Side-chain chemistry of a nanobody interface with Dps

A helical protein surface that mixes charged, small polar and aromatic side chains poses an awkward chemical problem: a binder must cover the nonpolar parts while compensating every polar group it strips of water. The site here was such a surface on Dps, the bacterial DNA starvation/stationary phase protection protein, and the binder was a 125-residue nanobody. All the structures and binding outcomes below came from computation, not experiment.

Target sequence: MSKHPALLEHELFNEKTTIELVALLNQSLADTLDLAYQTKQAHWNVKGPNFYGLHLLFDQLYIQLGTTVDDMAERAVALGGQALGTIRAAGSASHLEEYPLDAKQSMVHVNALIDRYSDYTSRVRHAIRKAEKLGDQDTADLYTSVSRAMDKALWMLTASQDA

Starting nanobody: EVQLVESGGGLVQPGGSLTLSCAASGFTFSDYPMAWYRQAPGKKRELVAGIASDGDTMYMDSVKGRFTISRDNAKNSVYLQMNSLRAEDTAVYYCATKYYEYDEDEDYDKPTDLWGQGTLVTVSS

This is the structural model for those sequences.
Amino acid sequence: MSKHPALLEHELFNEKTTIELVALLNQSLADTLDLAYQTKQAHWNVKGPNFYGLHLLFDQLYIQLGTTVDDMAERAVALGGQALGTIRAAGSASHLEEYPLDAKQSMVHVNALIDRYSDYTSRVRHAIRKAEKLGDQDTADLYTSVSRAMDKALWMLTASQDA
Amino acid sequence: EVQLVESGGGLVQPGGSLTLSCAASGFTFSDYPMAWYRQAPGKKRELVAGIASDGDTMYMDSVKGRFTISRDNAKNSVYLQMNSLRAEDTAVYYCATKYYEYDEDEDYDKPTDLWGQGTLVTVSS
């Protein structure tokens, strides 16, 4: 007798596809958590020209990434997987380059974040394609919305390079 | 071939108007944000306006209310309508995007900065 006949009858993806989608989301979750705390690191430590504007911008970007973290974690769970969102899990899994922890000058922070946001956006765009190939258009749509948010973040960071 | 080609620059009097156009080719234009930058003589290049793939816009403070960015995905084009022009708007204007191209060898989408050749706008009496 089936233990979950309604779920099996409405299962969107086979077990292999579900495992791949959940793994993709958890990798992105780790990257997103890492990017969020690197952004907050910049927020805490920025000094020099344009301090007030950069201090606020970095915190706005951090807050925005918090929404992305939640969306990815909840999608992984909705697919029947587990979200892996502890600091240690993210630190060991993230693909982002470590932040220059001794950075002080505002332009060093801005440039470091541009590099990390650009790399992160590359990974998000790849995730759109992966989700589409796996047949999960809802996950692809999630990554598409993240990509659009990152385009705006890169605009604001790039604008801050002017002195 | 992936490219951006600007047009519409010229000489205009203060208070005048000008429309810049940028034609894109070689990529799925509707998937990418587009931006206008400008570079005045002796100054660094600066972001003027941006438009996301969904049409959402962003402007630098000094051009808000005077400049309007728009896009026509059917024509693969982005536009900058410049009104109430001032002498300080004199610059070479560039259309730009960050284009992402799949790299089969590394299995990830590689970012490339794509720029047009620029179009000169001169605001002078």

Numbering runs sequentially along each chain and follows no antibody scheme. In the starting model, the nanobody's CDR3 lay against Ser122, Arg125, His126 and Arg129 of Dps, while CDR1, CDR2 and the framework surrounded Dps Trp155 and its neighbours. Each variant was made from the best design at that point, the current lead.

K98Y, in CDR3, was predicted to weaken binding greatly. The binder's Lys98 had only grazed Dps Ser118, yet with tyrosine there the nanobody could not be placed reliably. A rigid ring may have been hard to accommodate in place of a flexible chain.

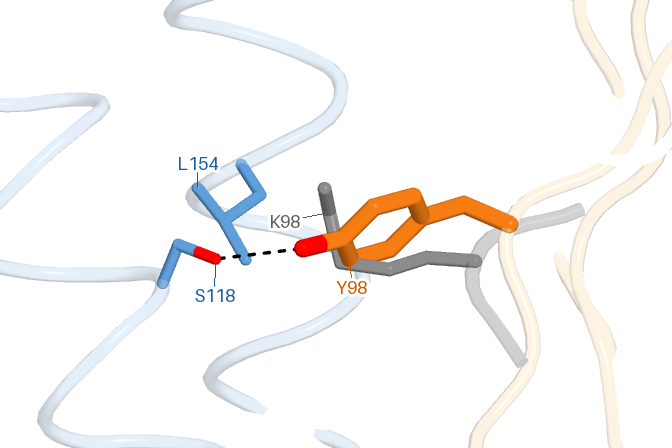
K98Y beside Dps Ser118 and Leu154, with the old side chain gray, the new one orange and target residues blue. Here and below, any dashes link polar atoms that lie close in one sampled model; a bond that most other predictions lack is treated as absent in the text.

Against the starting design, A52R in CDR2 was predicted to make a poorer binder. Ala52 had sat just within reach of Dps Lys152 and Trp155, and the variant had no dependable binding mode. Arginine plausibly brought too much bulk and a like charge near the target lysine.

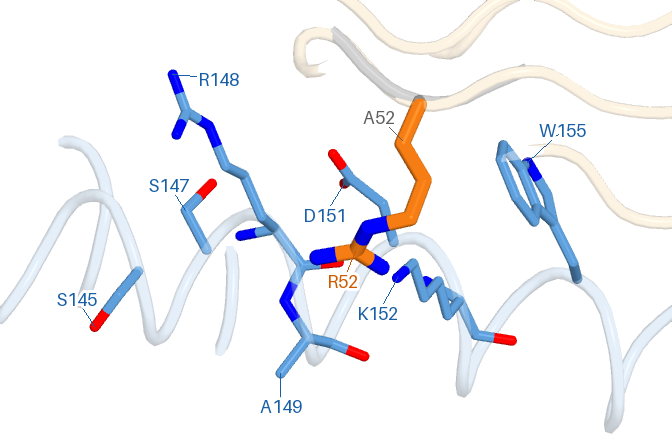
A52R laid onto the earlier pose, near Dps Arg148, Asp151, Lys152 and Trp155.

Modelling suggested that with D107H the binder lost much of its affinity. Asp107 in CDR3 had hydrogen bonded to Dps His126, partly through backbone, and the variant's placement was uncertain. A neutral imidazole was probably a poor stand-in for the carboxylate as an acceptor.

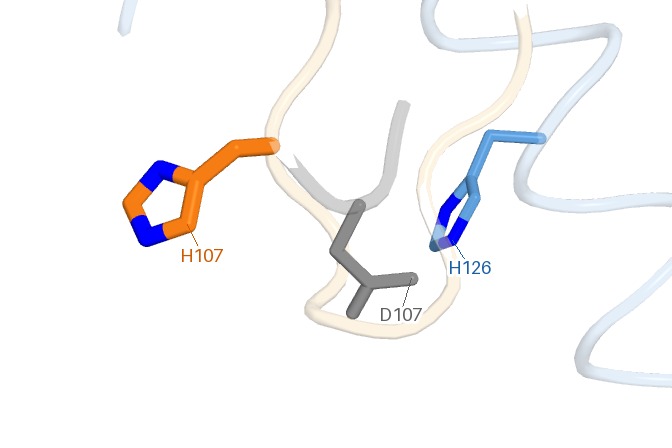
D107H next to Dps His126.

A variant combining G50A, S53R and Y100D was computed to bind far less favorably than the starting design and found no convincing orientation. The binder's Tyr100 had rested on Dps Thr121, Ser122 and Arg125, whereas Gly50 and Ser53 in CDR2 merely brushed Dps Trp155 and Arg148, respectively. Losing the ring was a likely cost, but the substitutions could not be separated.

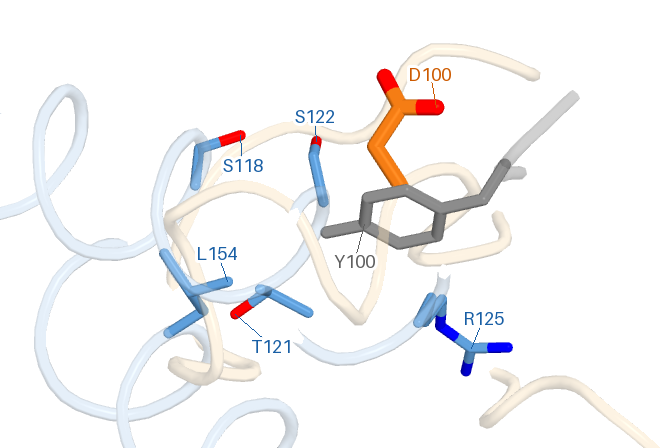
Y100D laid onto the earlier pose, with Dps Thr121, Ser122 and Arg125.

Carrying M58L, the computed complex appeared more stable, and this variant became the current lead. Both side chains at this CDR2 position lay against Dps Trp155, but the shorter, branched leucine may have seated the binder differently. Binder Ala35 now met that tryptophan, Asp54 formed a salt bridge with Dps Arg148, and Lys98 hydrogen bonded to Dps Ser118. In exchange, binder Leu47, Asp56 and Asp109 lost their packing against Dps Ala159, Lys152 and Arg125, respectively.

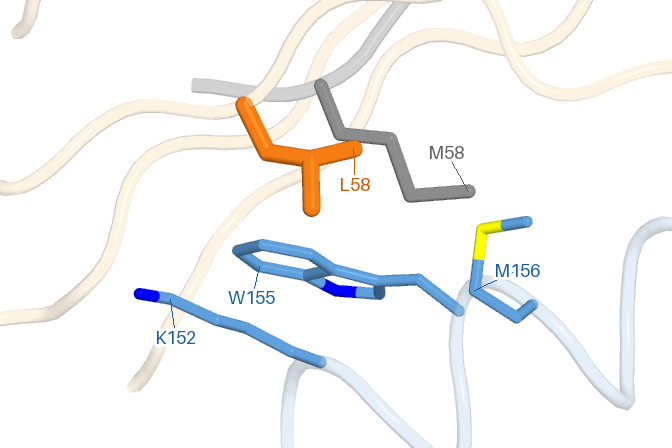
M58L among Dps Lys152, Trp155 and Met156.

Per the model, binding after Y102D fell steeply relative to the current lead. Tyr102 in CDR3 had lain against Dps Arg129, and the variant could not be docked with confidence. Although aspartate offered the opposite charge, the arginine seemed better served here by a broad aromatic surface.

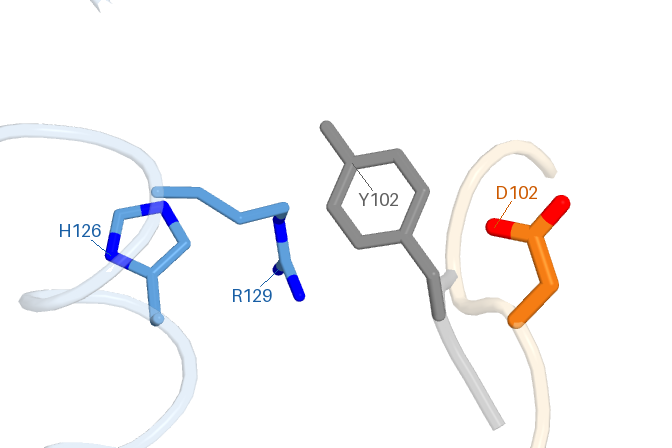
Y102D laid onto the earlier pose, beside Dps His126 and Arg129.

K98M weakened predicted binding severely. The binder's Lys98 had hydrogen bonded to Dps Ser118 and packed against both that serine and Dps Leu154. Methionine has a similar shape but lacks the amine, which may explain why no reliable complex emerged in this background.

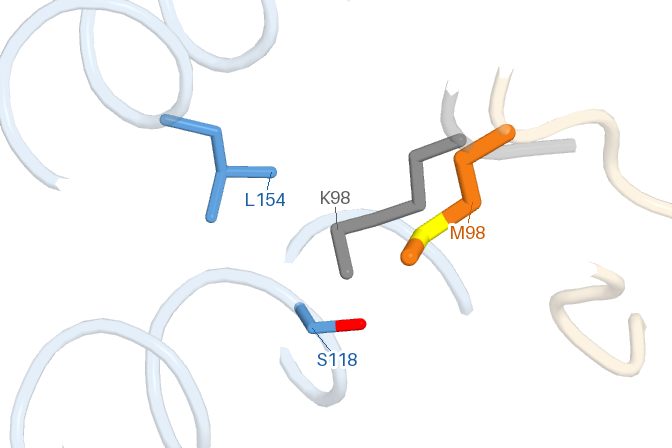
K98M with Dps Ser118 and Leu154.

Compared with the current lead, Y100H was expected to leave a much poorer binder. The tyrosine had spanned Dps Thr121, Ser122 and Arg125, and with histidine the binding mode became uncertain. A smaller, more polar ring apparently could not cover that stretch of helix as well.

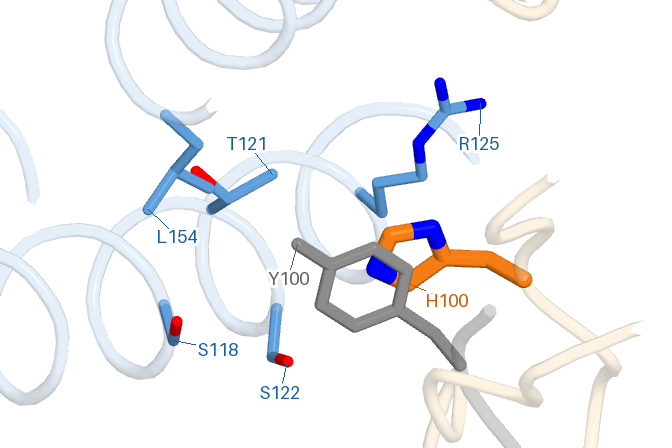
Y100H facing Dps Thr121, Ser122 and Arg125.

Upon Y32Q, modelling suggested that the binder gained affinity, and the substitution joined M58L in the current lead. Tyr32 in CDR1 had leaned on Dps Arg125, whereas glutamine hardly reached it, and the binder's neighbouring Asp31 gained a salt bridge to that arginine. Removing the ring may have allowed the charges to pair.

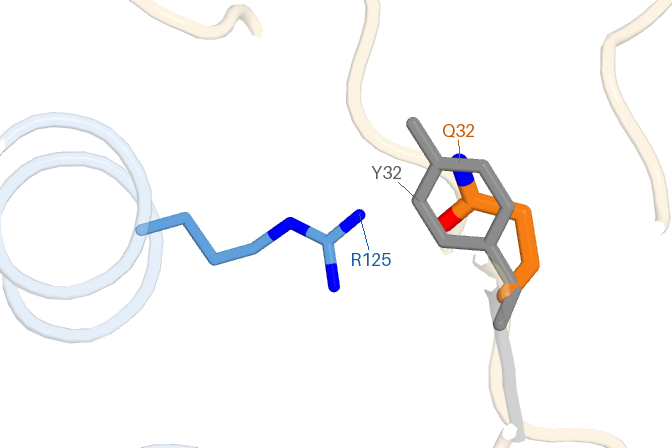
Y32Q beside Dps Arg125.

The variant with K98M, E106T and P111Y, all in CDR3, was predicted to bind far less favorably than the current lead. Met98 touched Dps Leu154 and Thr158 but lacked lysine's hydrogen bond to Dps Ser118. Tyr111 met that serine as proline had, and position 106 made no lasting contact either way. The nanobody shifted, gaining contacts that included a salt bridge from Asp54 to Dps Lys152, but losing Asp31's hold on Dps Arg125 and Ala35's on Dps Trp155, apparently a poor trade.

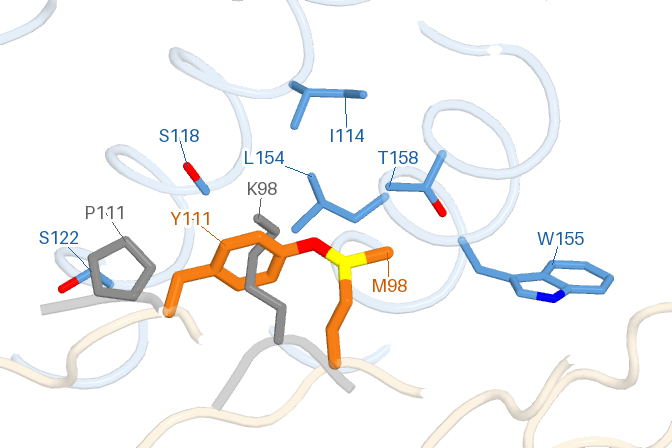
K98M and P111Y near Dps Ser118, Leu154 and Thr158.

With L58K, the predicted complex appeared much less stable than the current lead. Leu58 had nestled against Dps Lys152 and Trp155, whereas the new lysine held no persistent contact and the nanobody adopted a different pose. A positive charge was probably unwelcome on a nonpolar patch beside another lysine.

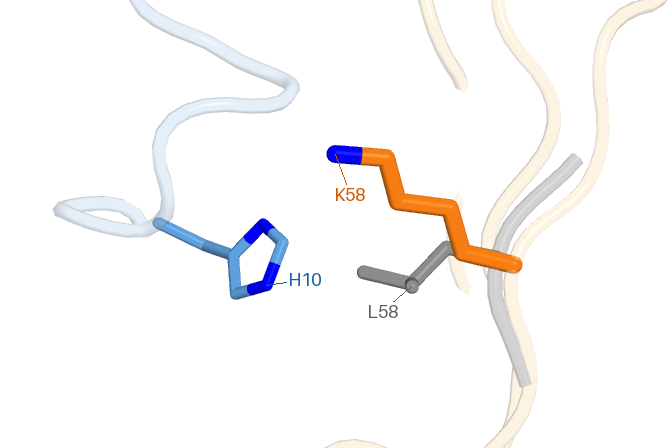
L58K with the old binder laid onto the new pose, showing Dps His10.

Computed binding dropped sharply after K98M alone, now in the background containing Gln32. The lysine had still been hydrogen bonded to Dps Ser118 and packed against Dps Leu154, and without it the model again gave no trustworthy placement. The change in CDR1 evidently had not made methionine tolerable.

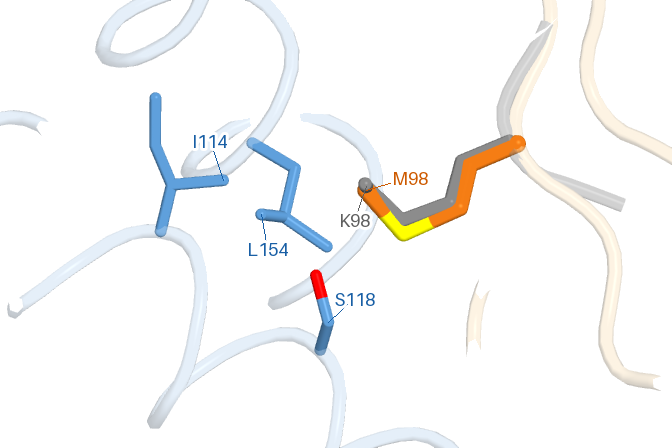
K98M laid onto the earlier pose, with Dps Ile114, Ser118 and Leu154.

D31S was predicted to weaken binding. Asp31 in CDR1 had held Dps Arg125 by a backbone hydrogen bond and a salt bridge, while serine made only glancing contact. This supported the idea that the charge pair was useful.

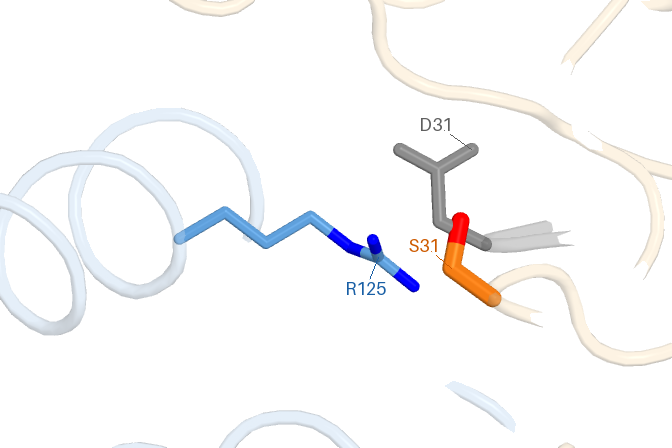
D31S next to Dps Arg125.

Against the current lead, K98M, E106T and D113P together were predicted to make a better binder, and all three were carried forward. Met98 packed against Dps Ser118, without lysine's hydrogen bond or its contact with Dps Leu154. Binder positions 106 and 113 had no steady partner before or after. Elsewhere in CDR3, Asp107 gained a backbone hydrogen bond to Dps Arg129, Tyr108 traded Dps Asp119 and Ser122 for Dps His126, and Tyr100 lost touch with Dps Ser122.

Since K98M had fared badly both alone and with E106T and P111Y, Pro113 may have restrained the loop in a shape that suited methionine. D113P was never tested alone, however, so the gain belonged to the combination.

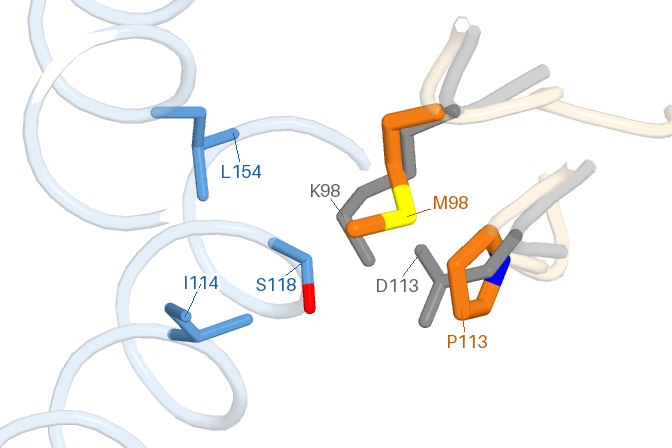
K98M and D113P, with Dps Ile114, Ser118 and Leu154.

Modelling suggested a large loss of affinity upon S53Y, D107L and D109S, with no well-defined complex. The binder's Asp107 had hydrogen bonded to Dps His126 and Arg129, and Asp109 had formed salt bridges with Dps Arg125 and Arg129, while Ser53 only skimmed Dps Arg148. Stripping the carboxylates from beside this basic patch was the likeliest cause, though no substitution was isolated.

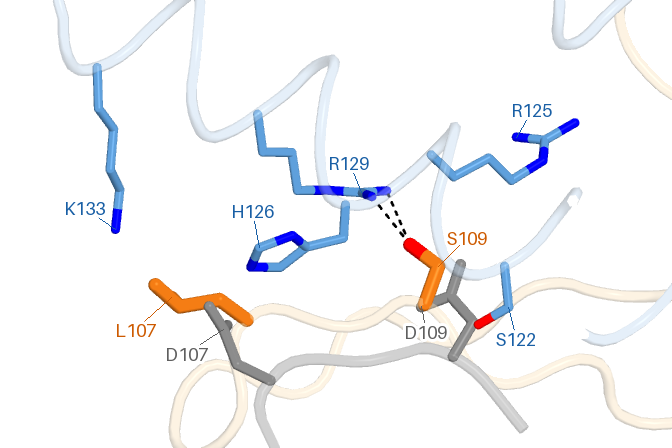
D109S and D107L opposite Dps Ser122, Arg125, His126 and Arg129.

The variant with Q32Y, Y100F and T106E was predicted to bind less favorably than the current lead. Tyr32 again leaned on Dps Arg125, Phe100 kept tyrosine's partners and added Dps Ser122, and Glu106 stayed unengaged. Binder Tyr108 regained Dps Asp119, but Asp31 lost its salt bridge, and Met60 and Tyr102 came away from Dps Met156 and Arg129, respectively. This fitted the idea that Tyr32 competed with Asp31, without establishing which substitution was responsible.

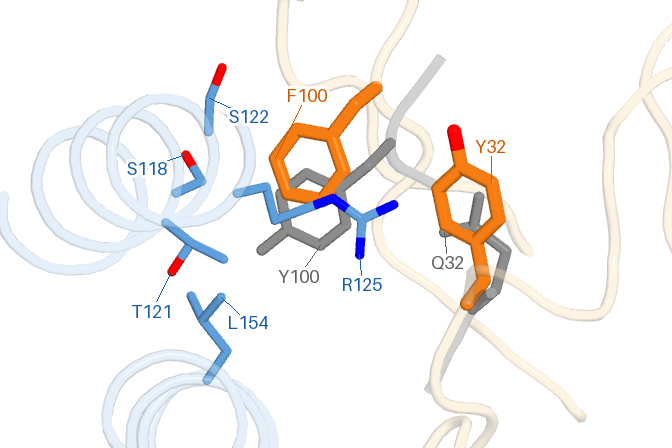
Y100F and Q32Y around Dps Thr121, Ser122 and Arg125.

Carrying P33K, the modelled complex appeared far less stable than the current lead. Pro33 in CDR1 had fitted against Dps Asp151 and Trp155, and the variant had no credible docking position. Lysine might have paired with the target aspartate, but a compact nonpolar ring seemed to matter more.

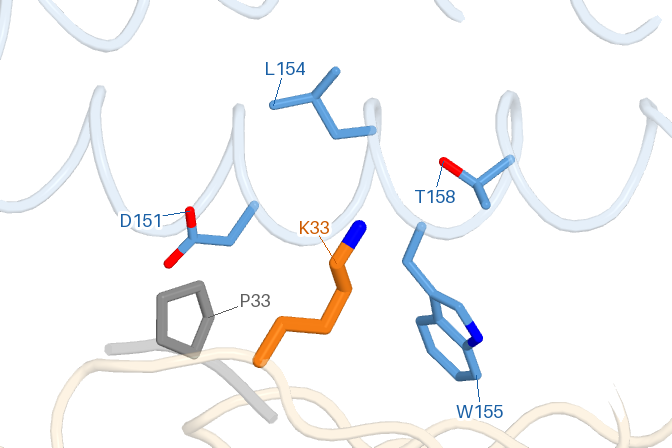
P33K near Dps Asp151, Leu154, Trp155 and Thr158.

Per the model, binding moved far downward after Q32Y, Y102D and D109N, and the nanobody's position was unresolved. Gln32 had scarcely met Dps Arg125, Tyr102 had covered Dps Arg129, and Asp109 had paired with both arginines. Asparagine cannot form those salt bridges, but Y102D had already been damaging alone, so the share owed to D109N remained unknown.

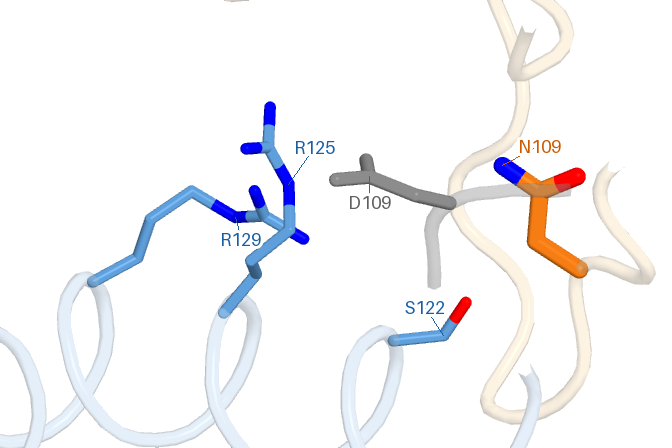
D109N laid onto the earlier pose, beside Dps Ser122, Arg125 and Arg129.

The best design overall carried Y32Q, M58L, K98M, E106T and D113P. It was predicted to bind far better than the starting nanobody, with a confidently modelled interface.

Final nanobody: EVQLVESGGGLVQPGGSLTLSCAASGFTFSDQPMAWYRQAPGKKRELVAGIASDGDTLYMDSVKGRFTISRDNAKNSVYLQMNSLRAEDTAVYYCATMYYEYDEDTDYDKPTPLWGQGTLVTVSS

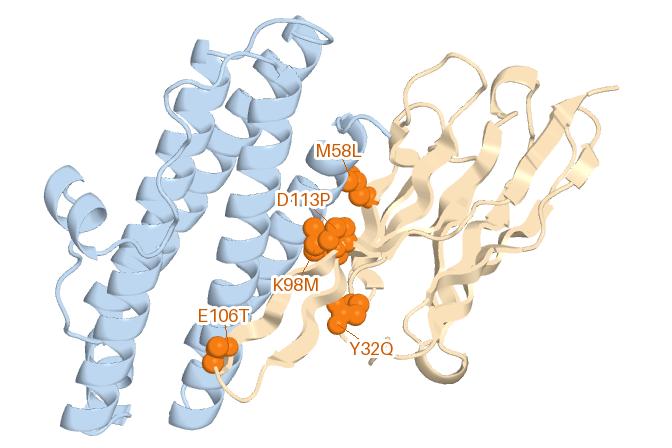
The whole final complex, with Dps pale blue, the binder pale orange and side chains that differ from the start as orange spheres.

Along the basic stretch of Dps formed by Arg125, His126 and Arg129, the predictions favored aspartates at binder positions 31, 107 and 109, together with large aromatic rings at 100 and 102. The case for Asp109 rested on its contacts and on combined substitutions. Binder position 32 did better with glutamine than tyrosine, probably by leaving Dps Arg125 available to Asp31.

Around Dps Trp155, the predictions favored compact nonpolar side chains, namely the binder's Pro33, Ala35 and Leu58, with its Asp54 and Asp56 meeting Dps Arg148 and Lys152 nearby. Binder position 98, facing Dps Ser118, preferred lysine unless methionine came with Thr106 and Pro113. The changes to avoid, by these predictions, were long positive side chains at binder positions 33, 52 and 58, removal of the acids facing the basic stretch, and exchange of the rings at 100 and 102 for smaller polar groups, even those of complementary charge.